The binder covered a mostly helical surface, where exposed leucines and methionines lay beside a pair of aspartates. That surface belonged to an Erysipelotrichales protein containing an RNA polymerase sigma factor 70 region 4 type 2 domain.

Target sequence: MYMKSFLIRYETKSLCEELMYYIGELSDSQQDVILLKYYHQMTFKEIAQSFSIPVSTVKTRHTAALKRLCALWKEGGYHETETHTGR

The binder was a 117-residue nanobody, numbered here sequentially rather than by an antibody scheme.

Starting sequence: DVQLVESGGGVVQPGGSLRLSCVASGYTISDSFMGWYRQAPGKEREKVAHILNERAIFYADSAKGRFTISRDESKNTVYLQMNSLRPEDTAAYYCRALVFPSGKAYWGQGTLVTVSS

Predicted complex (target, then binder):
């Protein structure tokens, strides 16, 4: 499952505990890009303007953030207890 | 003009408690992602806790079960209640805010917490 598709499902203002668990493990720059992109629905150009950095740098941070989130999701720390009790 | 001012730091014995405050001005805290960070001497700054709203809170492993982040919109303030303090919690504590819709991040100047016998 692509992490980008998961993040799109959290397009509302309400972020669940699961998403916050994973976002909390990111660097500040990665965390901010994910929140601005998916929670506040900003474009990469708008994010670049707010940070005063090139759009290419925002895209690189976004890719790195998704890769890190995907790795954390595969480790499964947040949801593992619910599924592994066999219920 | 956005400003974050921390307070509540001090010297406390192991097992003690402190409540840190971060008073925000220049924006409304409900329009932000806010958190507490700490930096011990000789160490990298680390995340302690973050809050987007009451249903979207993160705690670092070192803080879980001992620290509680909360906010009071009427006072435009974010709190960190620190219980069962240990010497390894000794650090400068910083408040950080990512403010919407600008997308700009702001830091406070920090407040020092010393846990020693």
């Amino acid at each position: 499952m692509y992490m980008k598709s998961f993040l799109i499902r959290y397009e509302t203002k309400s972020l669940c505990e699961e998403l916050m668990y994973y976002i909390g493990e990111l660097s500040d720059s990665q965390q901010d890009v994910i929140l601005l992109k998916y929670y506040h629905q900003m474009t990469f150009k708008e994010i670049a303007q707010s940070f005063s950095i090139p759009v290419s740098t925002v895209k690189t941070r976004h890719t790195a953030a998704l890769k890190r989130l995907c790795a954390l999701w595969k480790e499964g720390g947040y949801h593992e207890t619910e599924t592994h009790t066999g219920r | 003009d956005v400003q974050l001012v921390e307070s509540g730091g001090g010297v406390v014995q192991p097992g003690g408690s402190l409540r840190l405050s971060c008073v925000a001005s220049g924006y409304t805290i409900s329009d932000s992602f806010m958190g507490w960070y700490r930096q011990a001497p000789g160490k990298e700054r680390e995340k302690v806790a973050h809050i987007l709203n009451e249903r979207a809170i993160f705690y670092a492993d070192s803080a879980k079960g001992r620290f509680t982040i909360s906010r009071d919109e009427s006072k435009n303030t974010v709190y960190l209640q620190m219980n069962s303090l240990r010497p390894e919690d000794t650090a400068a504590y910083y408040c950080r805010a990512l403010v919407f819709p600008s997308g700009k991040a702001y830091w406070g100047q920090g407040t020092l917490v010393t846990v020693s016998s």

All structures and binding outcomes below were computed, and none was tested by experiment.

In the starting model, all three binding loops (CDR1, CDR2 and CDR3) touched the target, as did framework residues Y37 and K47. Each step mutated the running best, initially this design. Mutated residues always belonged to the binder, and the residues they touched to the target.

## Step 1: F100->I and K104->S

In CDR3, F100 lay against the target's L36, Y39 and H40, while K104 grazed S50. The predicted affinity showed a steep decline from the running best.

The variant could not be placed reliably on the target. Isoleucine may have been a poor substitute for a flat ring beside Y39 and H40, though the lysine change could also have mattered.

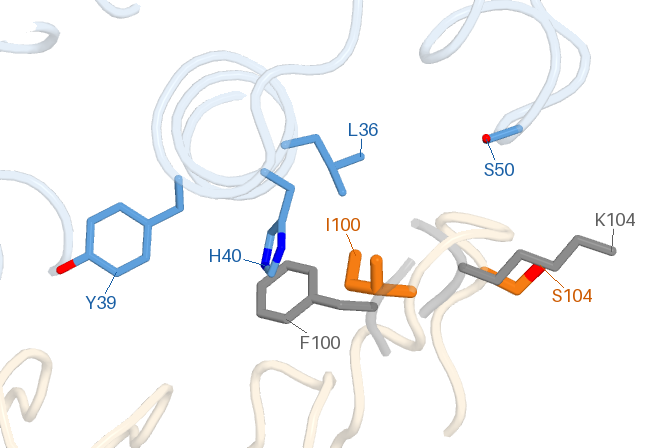
F100->I and K104->S near target L36, Y39, H40 and S50, with old side chains gray, new ones orange and target residues blue. In every panel, a dashed line is a polar contact in that particular model; the text counts only contacts that most of the models share.

## Step 2: F33->T and L52->R

F33 in CDR1 covered the target's M20, Q31 and L35, and L52 in CDR2 met L15 and Y39. After these mutations, the computed affinity was much lower.

No trustworthy complex emerged. A small threonine and a charged arginine probably suited this largely nonpolar patch poorly.

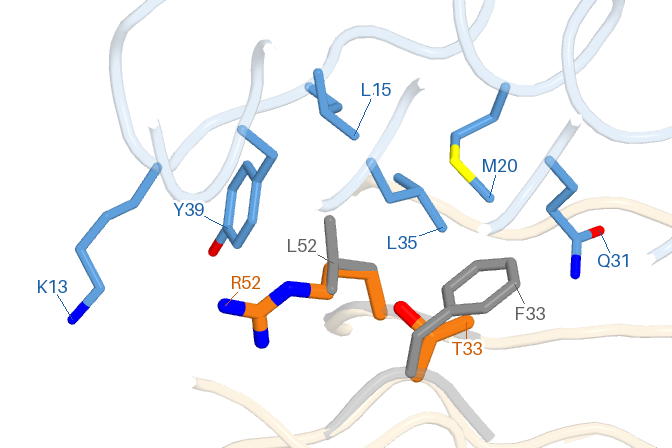
F33->T and L52->R, overlaid on the earlier pose, near target L15, M20, Q31, L35 and Y39.

## Step 3: L98->I and F100->D

L98 rested on the target's D32, L35 and L36, next to F100 on L36, Y39 and H40. The modelled interaction lost much of its strength against the running best.

The binder's position became uncertain. Burying aspartate's charge was a plausible cost, as was isoleucine's branching close to the backbone.

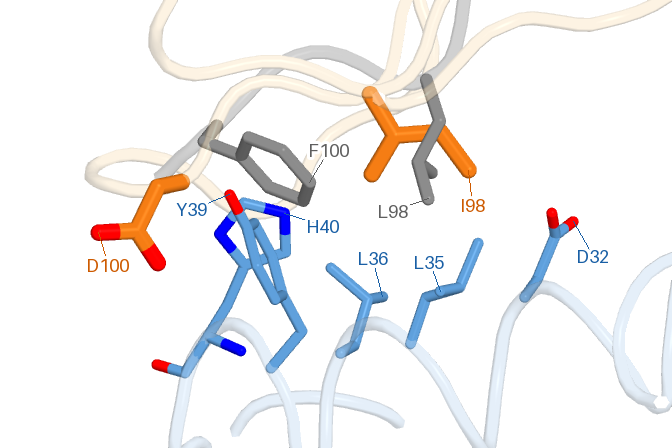
L98->I and F100->D beside target D32, L35, L36, Y39 and H40.

## Step 4: F100->T and G103->L

F100 contacted the target's L36, Y39 and H40, whereas G103 only brushed L36, S50 and F51. For this variant, the expected strength of binding shrank sharply.

No new contacts could be trusted. Threonine may have covered too little of the ring's site, or leucine may have crowded the loop.

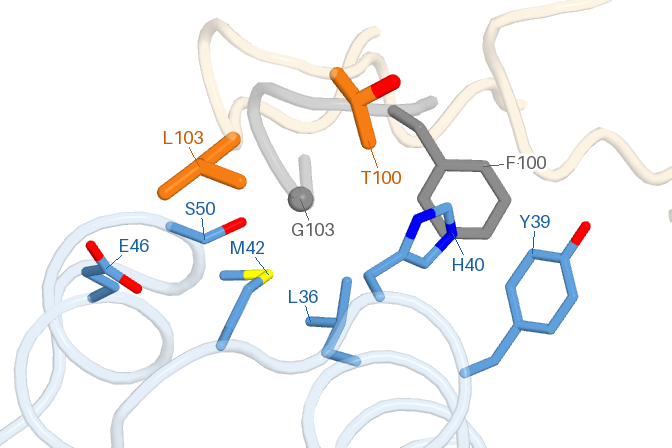
F100->T and G103->L near target L36, Y39, H40 and S50.

## Step 5: R96->Y and S102->R

R96 leaned on the target's D28 and formed a salt bridge with D32, while S102 skimmed S50. The affinity prediction was a large decline from the running best.

The model settled on no clear arrangement. Tyrosine lacked the positive charge that suited these aspartates, and an arginine farther along the loop presumably could not stand in.

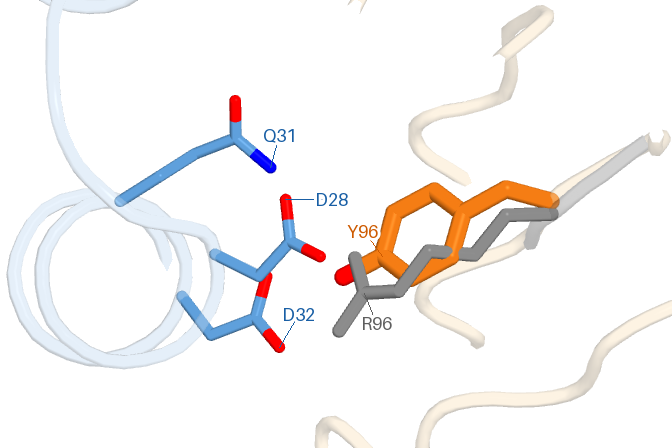
R96->Y, overlaid on the earlier pose, near target D28, Q31 and D32.

## Step 6: F58->W and L98->R

F58 in CDR2 lay over the target's G24, and L98 over D32, L35 and L36. After the mutations, the predicted affinity was far lower.

The bound geometry was unresolved. Although D32 offered an opposite charge, arginine may have fitted badly against the target's leucines, and tryptophan's bulk was another possible cost.

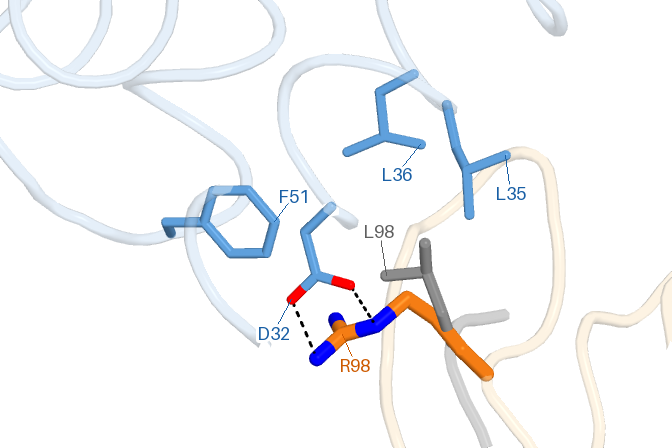
L98->R beside target D32, L35, L36 and F51.

## Step 7: L52->Y and G103->F

L52 touched the target's L15 and Y39, and G103 lay just within reach of L36, S50 and F51. The computed interaction weakened greatly against the running best.

No dependable placement was found. Both mutations added rings, and either could have needed more room than the interface offered.

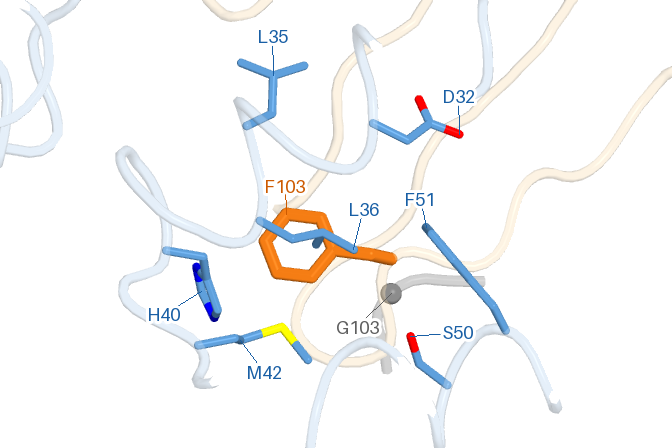
G103->F, overlaid on the earlier pose, near target L36, M42, S50 and F51.

## Step 8: L98->Y and P101->A

L98 sat against the target's D32, L35 and L36, while P101 made only glancing contact with H40 and M42. The predicted strength of binding shrank severely, so the starting design remained the running best.

Without a credible complex, the cause stayed open. Tyrosine may have matched the leucine's site poorly in both size and polarity.

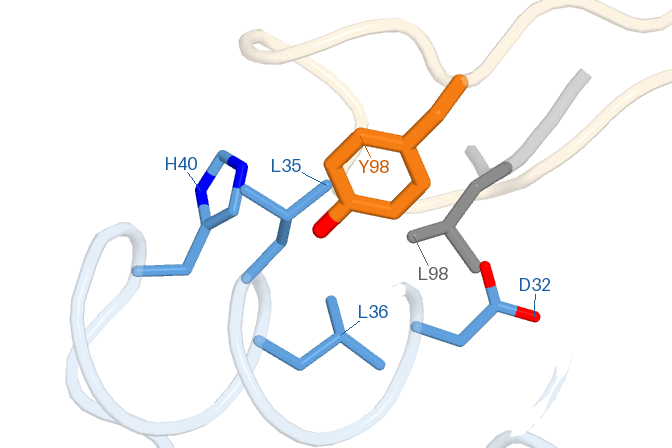
L98->Y beside target D32, L35, L36 and H40.

## Step 9: A56->Y and P101->S

A56 in CDR2 touched the target's L15 and M20, and P101 grazed H40 and M42. The predicted affinity showed an improvement over the running best, and both mutations were carried forward.

Y56 packed against E17 and M20, while S101 only brushed H40. The backbone of binder F100 gained a hydrogen bond to H40, although its contact with L36 disappeared. Binder F33 also lost M20, and L52 lost L15.

Tyrosine's broad ring and polar tip may have suited a site shared by methionine and glutamate. Alternatively, removing proline may have let CDR3 relax into the new hydrogen bond. Neither mutation was tried alone, so the gain belonged to the pair.

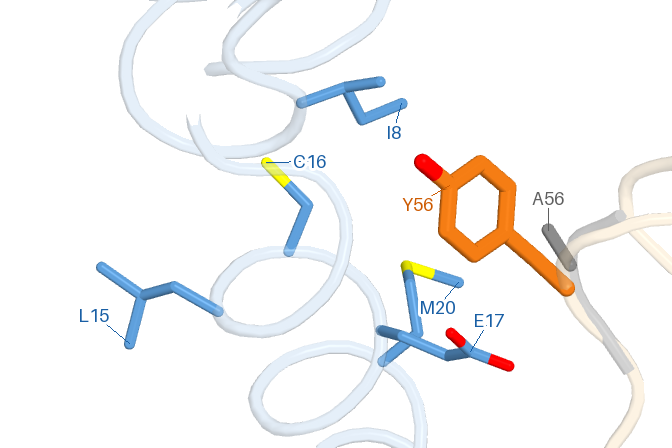
A56->Y near target L15, E17 and M20.

## Step 10: Y56->P and G103->L

Y56 covered the target's E17 and M20, and the backbone of G103 now formed a hydrogen bond with S50. After these mutations, the expected affinity was much lower.

The variant had no convincing bound position. Proline may have distorted CDR2 while removing the ring, and leucine may have been too large at 103, as suspected in step 4.

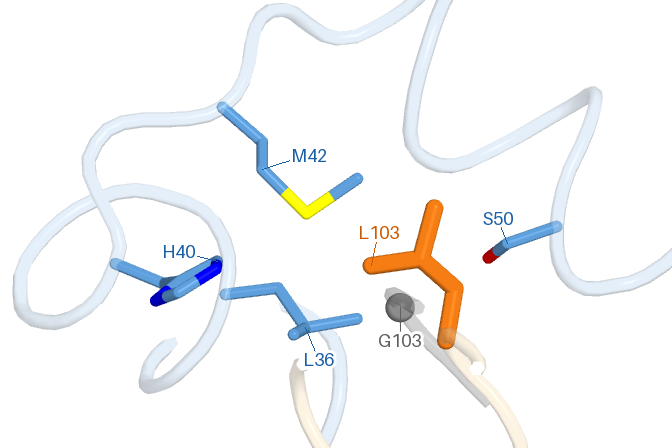
G103->L near target L36, H40, M42 and S50.

## Step 11: F58->H and R96->K

F58 rested on the target's G24, while R96 lay against D28 and paired with D32. The modelled interaction lost a great deal of strength against the running best.

Its contacts could not be assigned. Lysine kept the charge, so arginine's reach and flat, hydrogen-bonding tip may have mattered, but the histidine could not be ruled out.

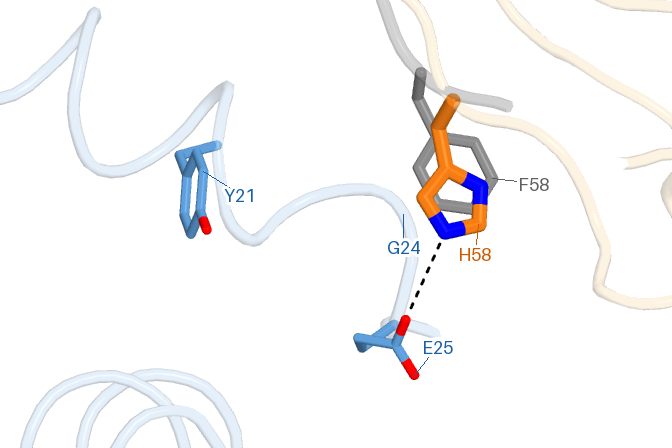
F58->H beside target Y21, G24 and E25.

## Step 12: F33->Y and G103->A

F33 contacted the target's Q31 and L35, and G103 held S50 through its backbone. For this variant, the predicted strength of binding grew, and both mutations joined the running best.

Y33 retained the ring's contacts. A103 kept the S50 hydrogen bond and added packing against L36 and M42. Elsewhere, binder H50 gained a hydrogen bond to target Q31, and binder F58 reached E25.

Alanine's methyl group plausibly filled a nonpolar gap too small for leucine or phenylalanine. Tyrosine's hydroxyl formed no evident bond to the target, but it could still have contributed by shifting its neighbours.

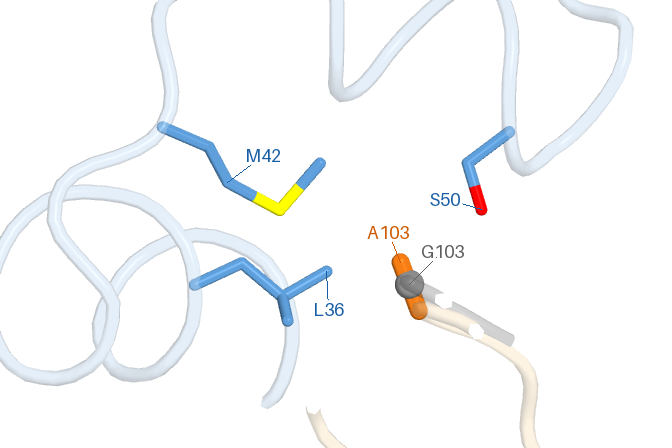
G103->A beside target L36, M42 and S50.

## Step 13: R55->K and F58->N

R55 in CDR2 scarcely reached the target's E17 and Y21, and F58 covered G24 and E25. The computed affinity showed no real departure from the running best, and neither mutation was kept.

K55 packed against E17 and formed a salt bridge with it. N58 still touched G24 and hydrogen-bonded to the backbone of Y21. These gains may have been offset by losing the E25 contact and the bond from binder H50 to Q31.

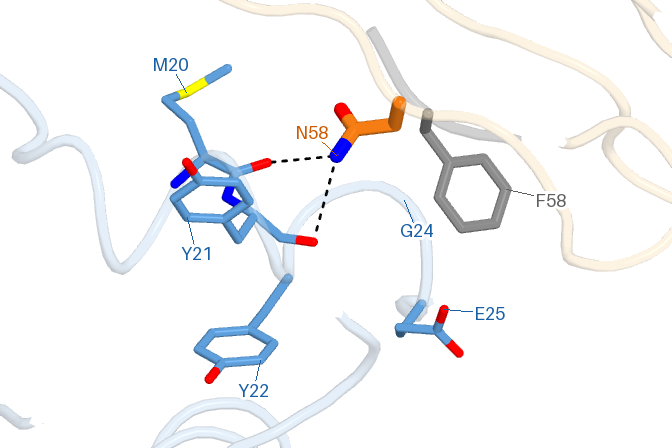
F58->N near target Y21, G24 and E25.

## Step 14: L98->P and A103->R

L98 met the target's D32, L35 and L36, while A103 touched L36 and M42 and bonded to S50. After the mutations, the predicted affinity was far lower.

No reliable structure of the complex resulted. Proline could have bent CDR3 out of shape, and arginine was probably too long and polar for alanine's niche.

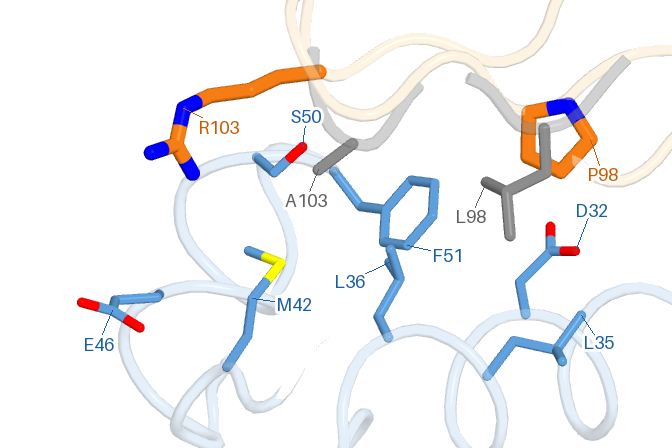
L98->P and A103->R, overlaid on the earlier pose, near target D32, L35, L36, M42 and S50.

## Step 15: L52->N and N53->S

L52 by then lay against the target's M20 and Y39, with N53 at the edge of Y39. The computed interaction was much weaker than that of the running best.

The binder's placement was doubtful. Asparagine, close to leucine in size but polar, may have spoiled the hydrophobic packing, although the serine's effect was not separated.

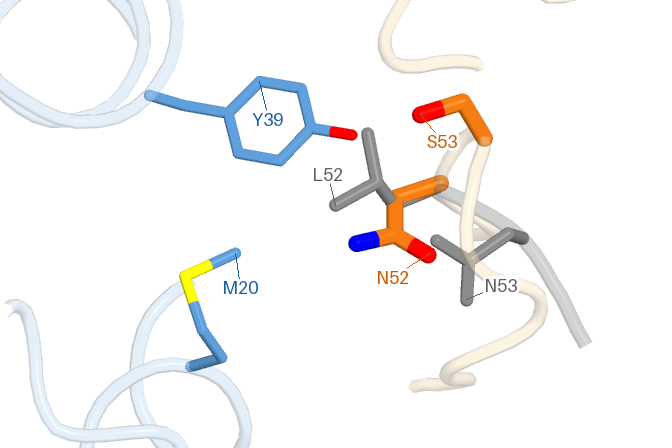
L52->N and N53->S, overlaid on the earlier pose, near target M20 and Y39.

## Step 16: Y33->P and F100->W

Y33 rested on the target's Q31 and L35, and F100 on Y39 and H40, with its backbone bonded to H40. The expected strength of binding shrank drastically.

The model offered no firm geometry. Proline may have disrupted CDR1 and left L35 less covered, or tryptophan may have overfilled the phenylalanine's site.

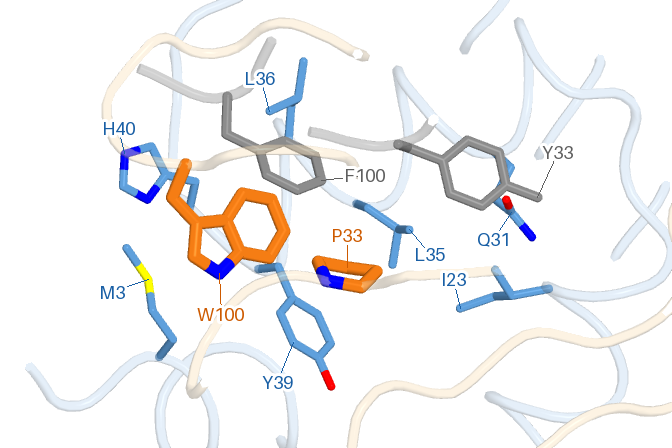
Y33->P and F100->W near target Q31, L35, Y39 and H40.

## What the predictions favored

The overall best was the step 12 design, carrying F33->Y, A56->Y, P101->S and G103->A. Its predicted binding was far better than the start's, and its interface was modelled with moderate confidence.

Final sequence: DVQLVESGGGVVQPGGSLRLSCVASGYTISDSYMGWYRQAPGKEREKVAHILNERYIFYADSAKGRFTISRDESKNTVYLQMNSLRPEDTAAYYCRALVFSSAKAYWGQGTLVTVSS

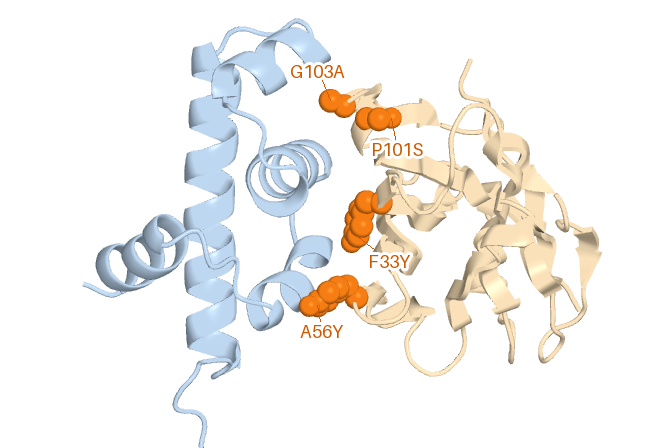
The final complex, with the target pale blue, the binder pale orange and side chains that differ from the start as orange spheres.

The predictions favored closely fitted nonpolar side chains in CDR3: L98 on the target's L35 and L36, F100 on Y39 and H40, and a small alanine at 103 against L36 and M42. In the other loops, they favored a ring at 33 over Q31 and L35, leucine at 52 against M20 and Y39, and tyrosine at 56 over E17 and M20. Position 58 accepted phenylalanine or, alongside K55, asparagine.

The target's acidic patch was matched by positive charges and hydrogen-bond donors. Binder R96 paired with D32, Y37 and K47 engaged D28, and K47 and H50 bonded to nearby Q31. Of these binder residues, only R96 was ever mutated.

The predictions disfavored every variant that replaced L52, R96, L98 or F100, even conservatively, along with those placing bulk at 103, removing the ring at 33 or putting proline at a contact position. Because mutations always came in pairs, these preferences remained inferences about individual positions.